User: The target is an NADP-dependent oxidoreductase domain-containing protein from Opisthokonta.

Target sequence: MSFSRYILLHTFDLVGKWLARTGKRDDIFLATKFAFLHIGDQPGPIYNTSPKYVKIACEKSLKRLGVRCIDLYYCHRVDGVTPIEETVKAMVELKNEGMIKYIGLSEISSETLRCACKVHHIDAVQIEYSLWSLDIEHPDINLFKTCRELGVATVAYSLLGHGILTGAYKSVDDLNASDVRRYMPRFSPENFPKNLELVNALSAFAETKGCTSSQLTLAWLLAQGDDIFPIPGTKKIEYLEENLGALKVDLTKEDVQQIRSLVERAGAQGGRYPDHAKDSLFADTPELKK

Starting minibinder: SKKKAKAPIIIFVSEDDDDDDDDGKPVVTFIVEITFDDGKPKSKMLSFRIRFSNNEDDFVDAMEDDYEFIKAKVKKILDALNSS

Backbone model:
Amino acid sequence: MSFSRYILLHTFDLVGKWLARTGKRDDIFLATKFAFLHIGDQPGPIYNTSPKYVKIACEKSLKRLGVRCIDLYYCHRVDGVTPIEETVKAMVELKNEGMIKYIGLSEISSETLRCACKVHHIDAVQIEYSLWSLDIEHPDINLFKTCRELGVATVAYSLLGHGILTGAYKSVDDLNASDVRRYMPRFSPENFPKNLELVNALSAFAETKGCTSSQLTLAWLLAQGDDIFPIPGTKKIEYLEENLGALKVDLTKEDVQQIRSLVERAGAQGGRYPDHAKDSLFADTPELKK
Amino acid sequence: SKKKAKAPIIIFVSEDDDDDDDDGKPVVTFIVEITFDDGKPKSKMLSFRIRFSNNEDDFVDAMEDDYEFIKAKVKKILDALNSS
């Protein structure tokens, strides 16, 4: 146990200082999320999506950021005990009070999304969607089609980092011993070599198109529709120009299909998270008691 | 510049520790949404996440530098898209 780390400033307070120093609130679109409380005694995090907490969390975030309104506010995860309709109603109250403008959800089931949309339009769902994880297209999950039916944007994140997409890592042993990705099922000694075959195949295809594998992956996602908004994970700002270059990658209909065939042949393996976090993926909520 | 191509900078702020890519340092996500308006809005969104130092003065300076770098790169792309 270490006692030396308690002095760190929190991100909200630090961004708030940047906003106060620069005066740029009106120049940006500000988004954040709520629901996470802390890691408790159980394996995995503890969430709260009750109507009372929705307001408390929003007011705390507004105060720490020093702003009057958050443009896009996400419910990060459902808490398993609050019906989504109650959570969304509380978020709508925040919207009516001018504390938020747009409503997002993350990691919910298609049925939870339908229930939410009966209360109020949902502007965005943040979910994993990439060439390595096409789960939302699967009929049993059916979130891709449901988002399109309901006019909900898909904000697509990927768990693969830039170094992995370029093939820089040849085995799980090339990750630092402290890298948390070593504990994901996809990065297990059994699964990683199979998933690396896909990364290598995508890299080879990207070379034939004169682009990087990161650019190919982003271009493919963009080709899935105007309602797909990739937010690729990167740790370095210098990759911005590379990501923007994906807009110049021209994929034919045949290219898009061939890339999908590579994914299907490779058969990506392993779940996104350790088993104790699995219950928060594509989550349902209790029914309303009426 | 008028209603052809726009790119507002989106700042996503989070302190959640349940994401497995979080190493405990402050993380700010800059998202660049490039929209094309040929009479109808269309949106494309590209993003990256930046991890910063926990030191307050270093964070604010680094965030301002990164914001201005992003803005300059985006402006260059918008100028190319809007010139005709």

Expert: All structures and binding outcomes here are computed, and none has been checked by experiment.

User: What does p.Ser43Ala + p.Glu56Leu do to the binder?

Expert: Predicted affinity decreases sharply. Helix residue Glu56 forms a salt bridge with the target's Lys17 and touches its Leu9, whereas leucine gives up both for Leu14. Strand residue Ala43 settles against target Phe229. The lost charge pairing may contribute, but the two mutations cannot be separated. The starting design remains the template.

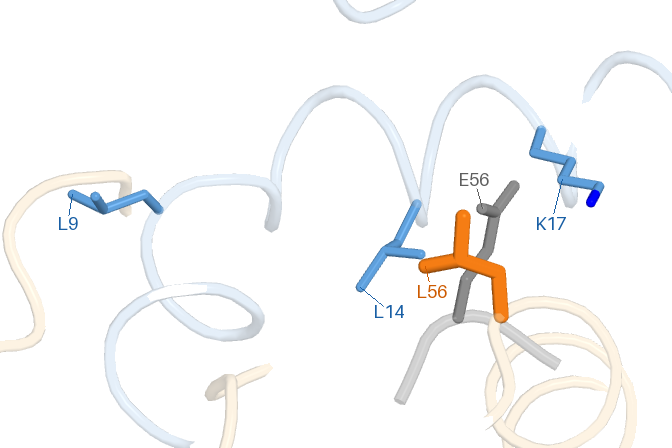
The site of p.Glu56Leu, with the old side chain gray, the new one orange, and target Leu9, Leu14 and Lys17 blue. The close-ups each come from a single predicted structure, whose polar contacts are dashed; the text goes by what most predictions agree on, which may be fewer bonds.

User: And p.Pro8Arg + p.Glu15Asp?

Expert: This pair is predicted to improve binding, and it becomes the template. On the first strand, Arg8 reaches target Phe29, where proline has no stable contact. The shorter Asp15 loses the loop's salt bridge to target Arg64 and its hydrogen bonds to the Thr11 and Phe12 backbone. Arginine lying against an aromatic ring could explain the gain, though neither mutation is tested alone.

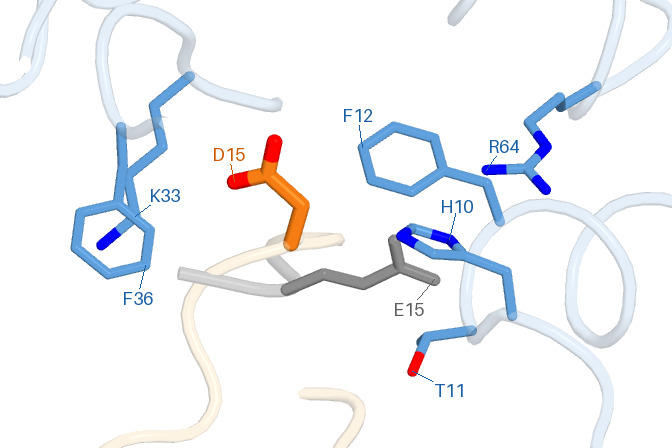
p.Glu15Asp beside target His10, Thr11, Phe12, Lys33, Phe36 and Arg64.

User: What about p.Phe36Leu + p.Met45Arg?

Expert: Predicted affinity stays about level, so the template stands. Binder position 36 makes no lasting contact either way. On the third strand, Arg45 keeps methionine's contact with target Phe229 but loses Ile231. The binder also shifts, trading contacts elsewhere.

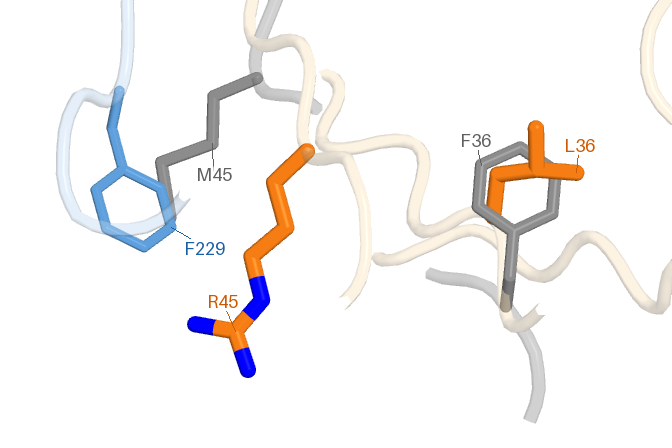
p.Met45Arg and p.Phe36Leu with target Phe229, the old binder overlaid on the new pose.

User: How does p.Ser14Asp + p.Ser47Ala fare?

Expert: There is no clear predicted change, and neither mutation is kept. Loop residue Asp14 gains a salt bridge with target Lys33. Ala47, like serine, rests against target Ile231 and hydrogen-bonds to the Pro232 backbone, doing so through its own main chain, so the hydroxyl seems dispensable.

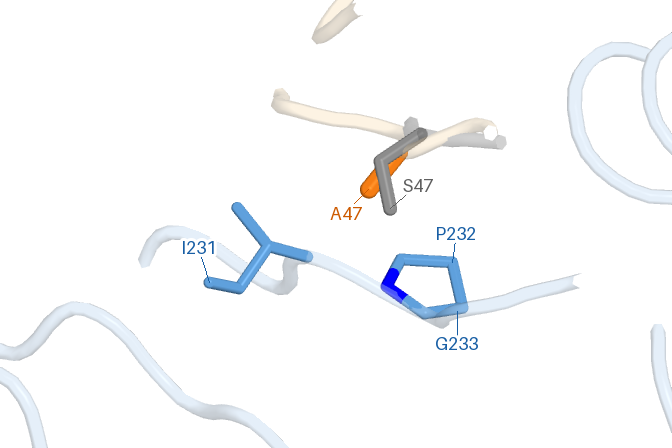
p.Ser47Ala next to target Ile231, Pro232 and Gly233.

User: Suppose the design has p.Ile11Leu + p.Ser14Asp.

Expert: It ties with the template by the score and is set aside. Leu11 preserves the strand's backbone hydrogen bonds to target Phe29 and Ala31 but no longer reaches Trp18. Asp14 pairs with target Lys33 while binder Asp16 lets go of it, perhaps just exchanging one salt bridge for another.

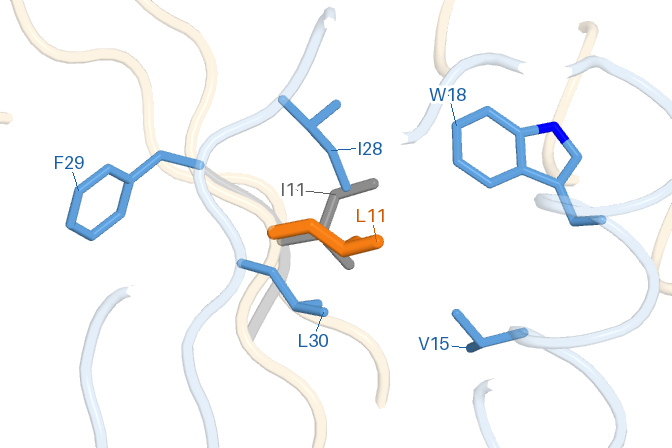
p.Ile11Leu among target Val15, Trp18, Ile28, Phe29 and Leu30.

User: What happens with p.Val27Ser + p.Phe48Ala?

Expert: Predicted binding is essentially unchanged, as is the template. Binder position 27 only grazes target Thr11 either way. Alanine at strand position 48 gives up most of the ring's contact with target Thr234, Ile237 and Leu240. New hydrogen bonds from the binder's loop to target His10 and His76 may compensate.

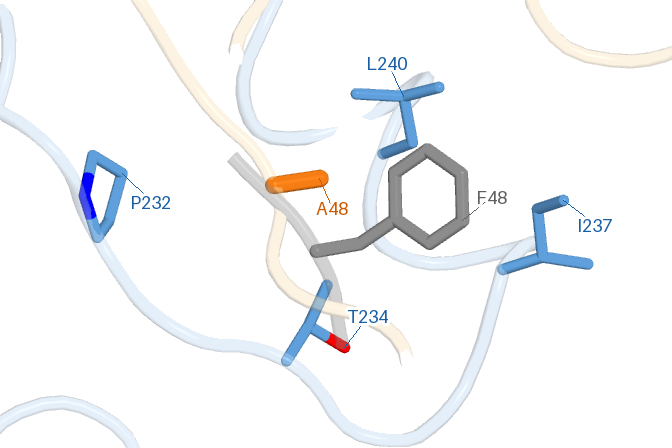
p.Phe48Ala facing target Pro232, Thr234, Ile237 and Leu240.

User: And p.Phe69Glu + p.Ile70Leu, in the helix?

Expert: Neither a gain nor a loss is predicted, and the template stays. Glu69 still touches target Ile237, while Leu70 sits more loosely against Ile237 and Leu240 than isoleucine does. This hydrophobic patch appears tolerant.

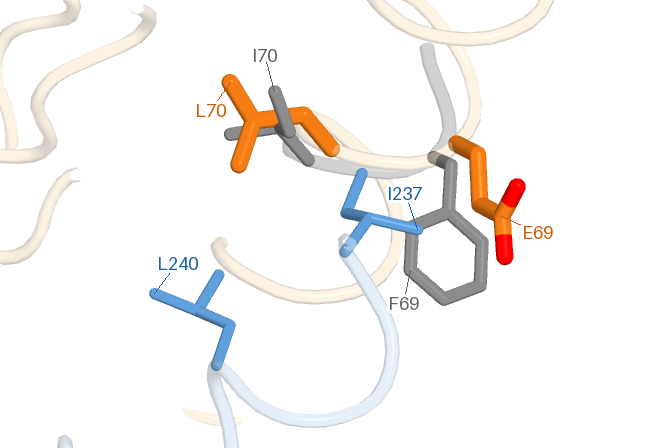
p.Ile70Leu and p.Phe69Glu with target Ile237 and Leu240.

User: What comes of p.Ser14Asp + p.Asp20Pro?

Expert: Predicted affinity increases, making this the new template. Asp14 again bridges to target Lys33, and Pro20 brushes target Leu159, Val180 and Arg181, where aspartate has no firm contact. Since the earlier Asp14 designs are neutral, the gain probably depends on proline, alone or in combination. It may stiffen this acidic loop, where Asp21 now meets target Lys235.

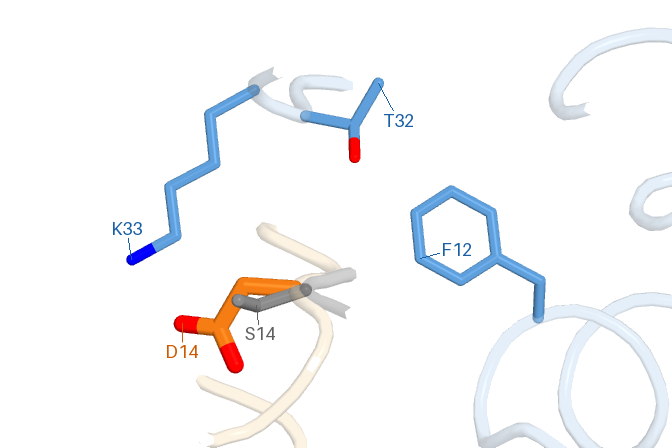
p.Ser14Asp near target Phe12, Thr32 and Lys33.

User: How about p.Asp15Met + p.Lys40Glu?

Expert: The design is inferior by the score and is dropped. Met15 touches target Phe12 just as aspartate does. Reversing the charge at loop position 40 breaks a salt bridge to target Asp226, although binder Lys42 takes it over. The binder's helix also loses contacts with target Ile237 and Leu240, so the cause is unclear.

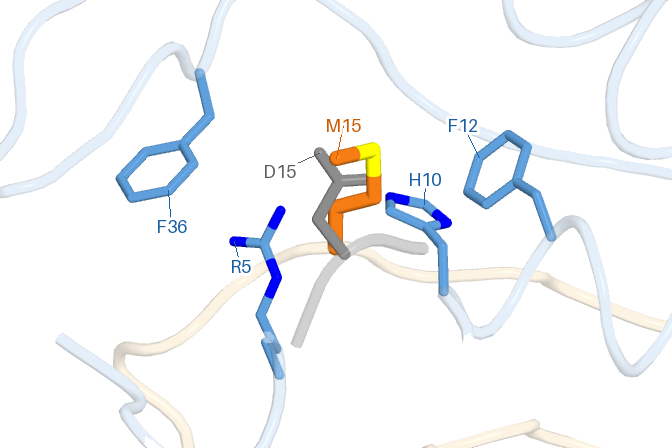
p.Asp15Met with target Arg5, His10, Phe12 and Phe36.

User: What is the result of p.Val13His + p.Ser43Phe?

Expert: A large predicted loss, so the template holds. Val13, on the first strand, nestles among target Thr11, Phe12 and Val15. Histidine keeps the backbone bond to target Ala31, but loses Val15 and the hydrogen bond to Thr32 while reaching Leu8. Phe43 touches target Phe229, as serine does. The imidazole may fit poorly, though Phe43 could share the blame.

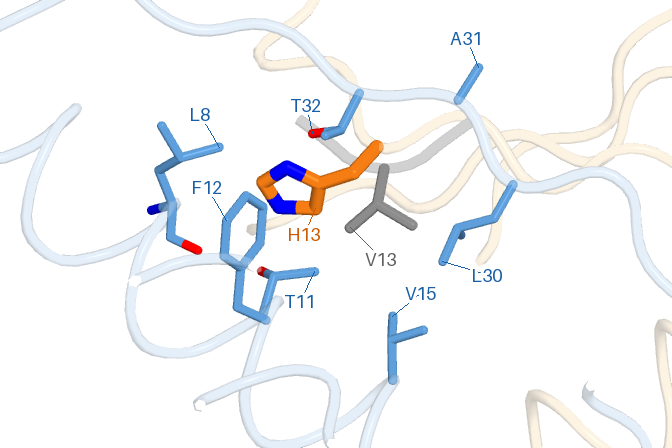
p.Val13His amid target Leu8, Thr11, Phe12, Val15, Leu30, Ala31 and Thr32.

User: And p.Glu64Tyr + p.Glu68Pro?

Expert: These are predicted to impair binding severely and are discarded. Both helix glutamates form salt bridges with target Lys24, and Glu64 also hydrogen-bonds to Trp18. Tyr64 lies against target Arg21 and Thr22 instead, and Pro68 makes no lasting contact. Losing those polar links probably hurts, and proline may also distort the helix.

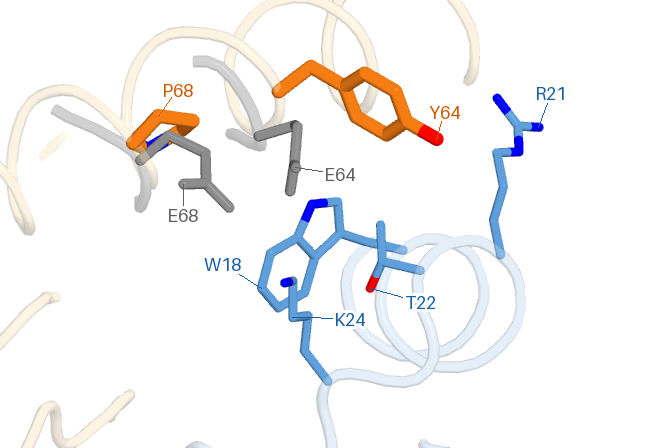
p.Glu64Tyr and p.Glu68Pro opposite target Trp18, Arg21, Thr22 and Lys24.

User: What does p.Val13Trp + p.Asp21His give?

Expert: Predicted affinity is much lower, and the template is retained. Trp13 keeps valine's side-chain neighbours but loses the hydrogen bond to target Thr32. His21 gives up the loop's salt bridges to target Arg181 and Lys235. Those may matter, but a second large loss with an aromatic ring at binder position 13 suggests crowding.

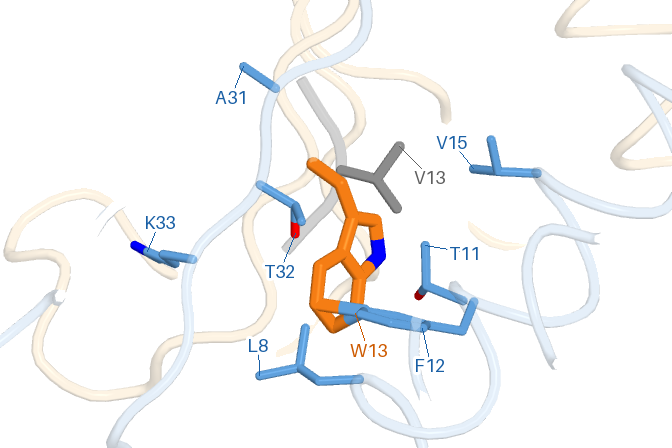
p.Val13Trp surrounded by target Leu8, Thr11, Phe12, Val15, Ala31, Thr32 and Lys33.

User: And with p.Val13Pro + p.Met63Phe?

Expert: Predicted affinity hardly moves, and neither is adopted. Pro13 retains only target Phe12, losing the hydrogen bonds to Ala31 and Thr32. In the helix, Phe63 keeps target Trp18 but not Val15. Unless Phe63 compensates, this suggests that bulk at position 13 costs more than missing hydrogen bonds do.

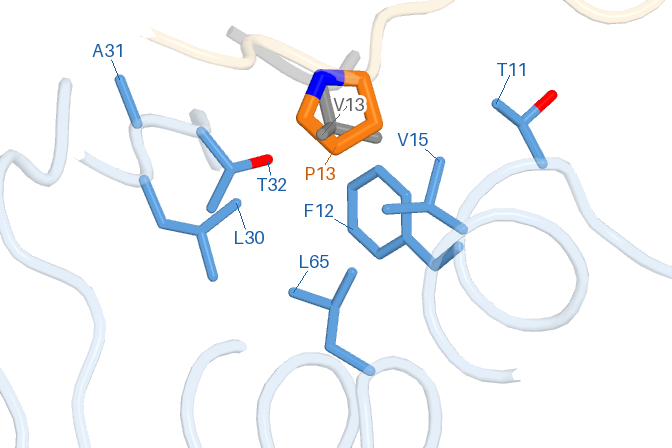
p.Val13Pro with target Thr11, Phe12, Val15, Leu30, Ala31, Thr32 and Leu65.

User: How does p.Ile11Leu + p.Arg49Tyr compare?

Expert: It brings a predicted loss and is not kept. Leu11 matches isoleucine's contacts in this template. Tyr49 leans on target Lys235 and loses the backbone hydrogen bond to Thr234, while binder Ser47 loses its bond to Ile231. As Leu11 also appears in a neutral design, a loosened third strand is the likelier cause.

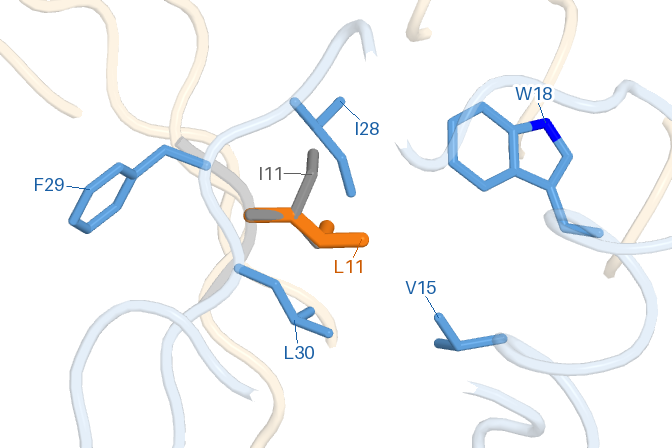
p.Ile11Leu alongside target Val15, Trp18, Ile28, Phe29 and Leu30.

User: What about p.Asp16Gly + p.Leu46Glu?

Expert: Predicted binding is comparable, leaving the template in place. Loop position 16 has no stable contact with either residue. Strand residue Glu46 keeps target Pro232 and Asn243 but loses Leu218 and Leu244. A new salt bridge from binder Asp18 to target Arg77 may offset that lost hydrophobic contact.

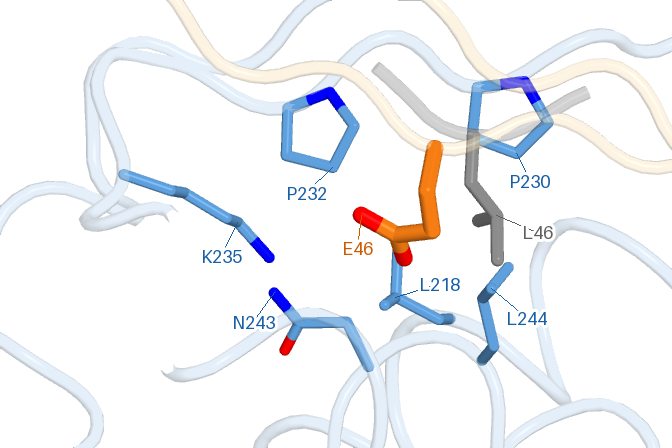
p.Leu46Glu near target Leu218, Pro230, Pro232, Lys235, Asn243 and Leu244.

User: And p.Asp16Lys + p.Pro26Val?

Expert: Predicted affinity is higher, and both are carried forward. Lys16 reaches target Phe36 and His76, which aspartate does not in the template, and its neighbour Asp15 now engages target Lys33, Phe34 and Ala35. Val26 keeps proline's contacts with target Thr11 and Leu14. Lysine may reseat the acidic loop, and valine may suit the second strand better, but neither is isolated. Binder Glu56 also loses its bridge to target Lys17, so that pairing seems not to be essential.

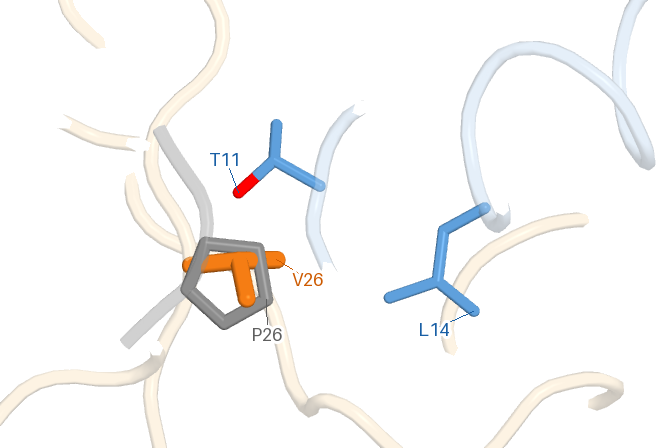
p.Pro26Val against target Thr11 and Leu14.

User: Which design is best overall?

Expert: This last one, with p.Pro8Arg + p.Ser14Asp + p.Glu15Asp + p.Asp16Lys + p.Asp20Pro + p.Pro26Val. It is far superior to the start by the score, and its interface is predicted with confidence.

Final sequence: SKKKAKARIIIFVDDKDDDPDDDGKVVVTFIVEITFDDGKPKSKMLSFRIRFSNNEDDFVDAMEDDYEFIKAKVKKILDALNSS

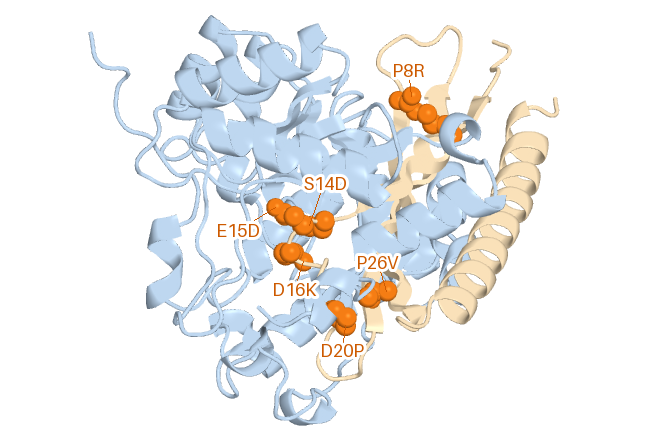
The final complex, with the target pale blue, the binder pale orange and side chains that differ from the start as orange spheres.

User: What does this target want from a binder?

Expert: The predictions favor two strands that hydrogen-bond to the target's backbone: binder Ile9, Ile11 and Val13 along target Phe29 to Ala31, and binder Ser47 and Arg49 along target Ile231 to Thr234. Position 13 seems to need a compact side chain, and Arg8 adds contact with target Phe29.

On the binder's helix, they favor hydrophobic residues at 59, 60, 63 and 67 over target Leu14, Val15 and Trp18, bordered by acids at 56, 57, 64 and 68 facing target Arg21 and Lys24. In the loop, they favor Asp14 and Asp15 near target Lys33, a lysine at 16 near Phe36, and proline at 20. Binder positions 46, 48, 69 and 70 look more forgiving.

Because every mutation comes with a partner, the cautions are inferences. The predictions argue against aromatic rings at binder position 13, removing the helix's glutamates or putting proline in it, and disturbing the backbone pairing at 49. Both designs that replace Ser43 also show large predicted losses, so it is safer left alone.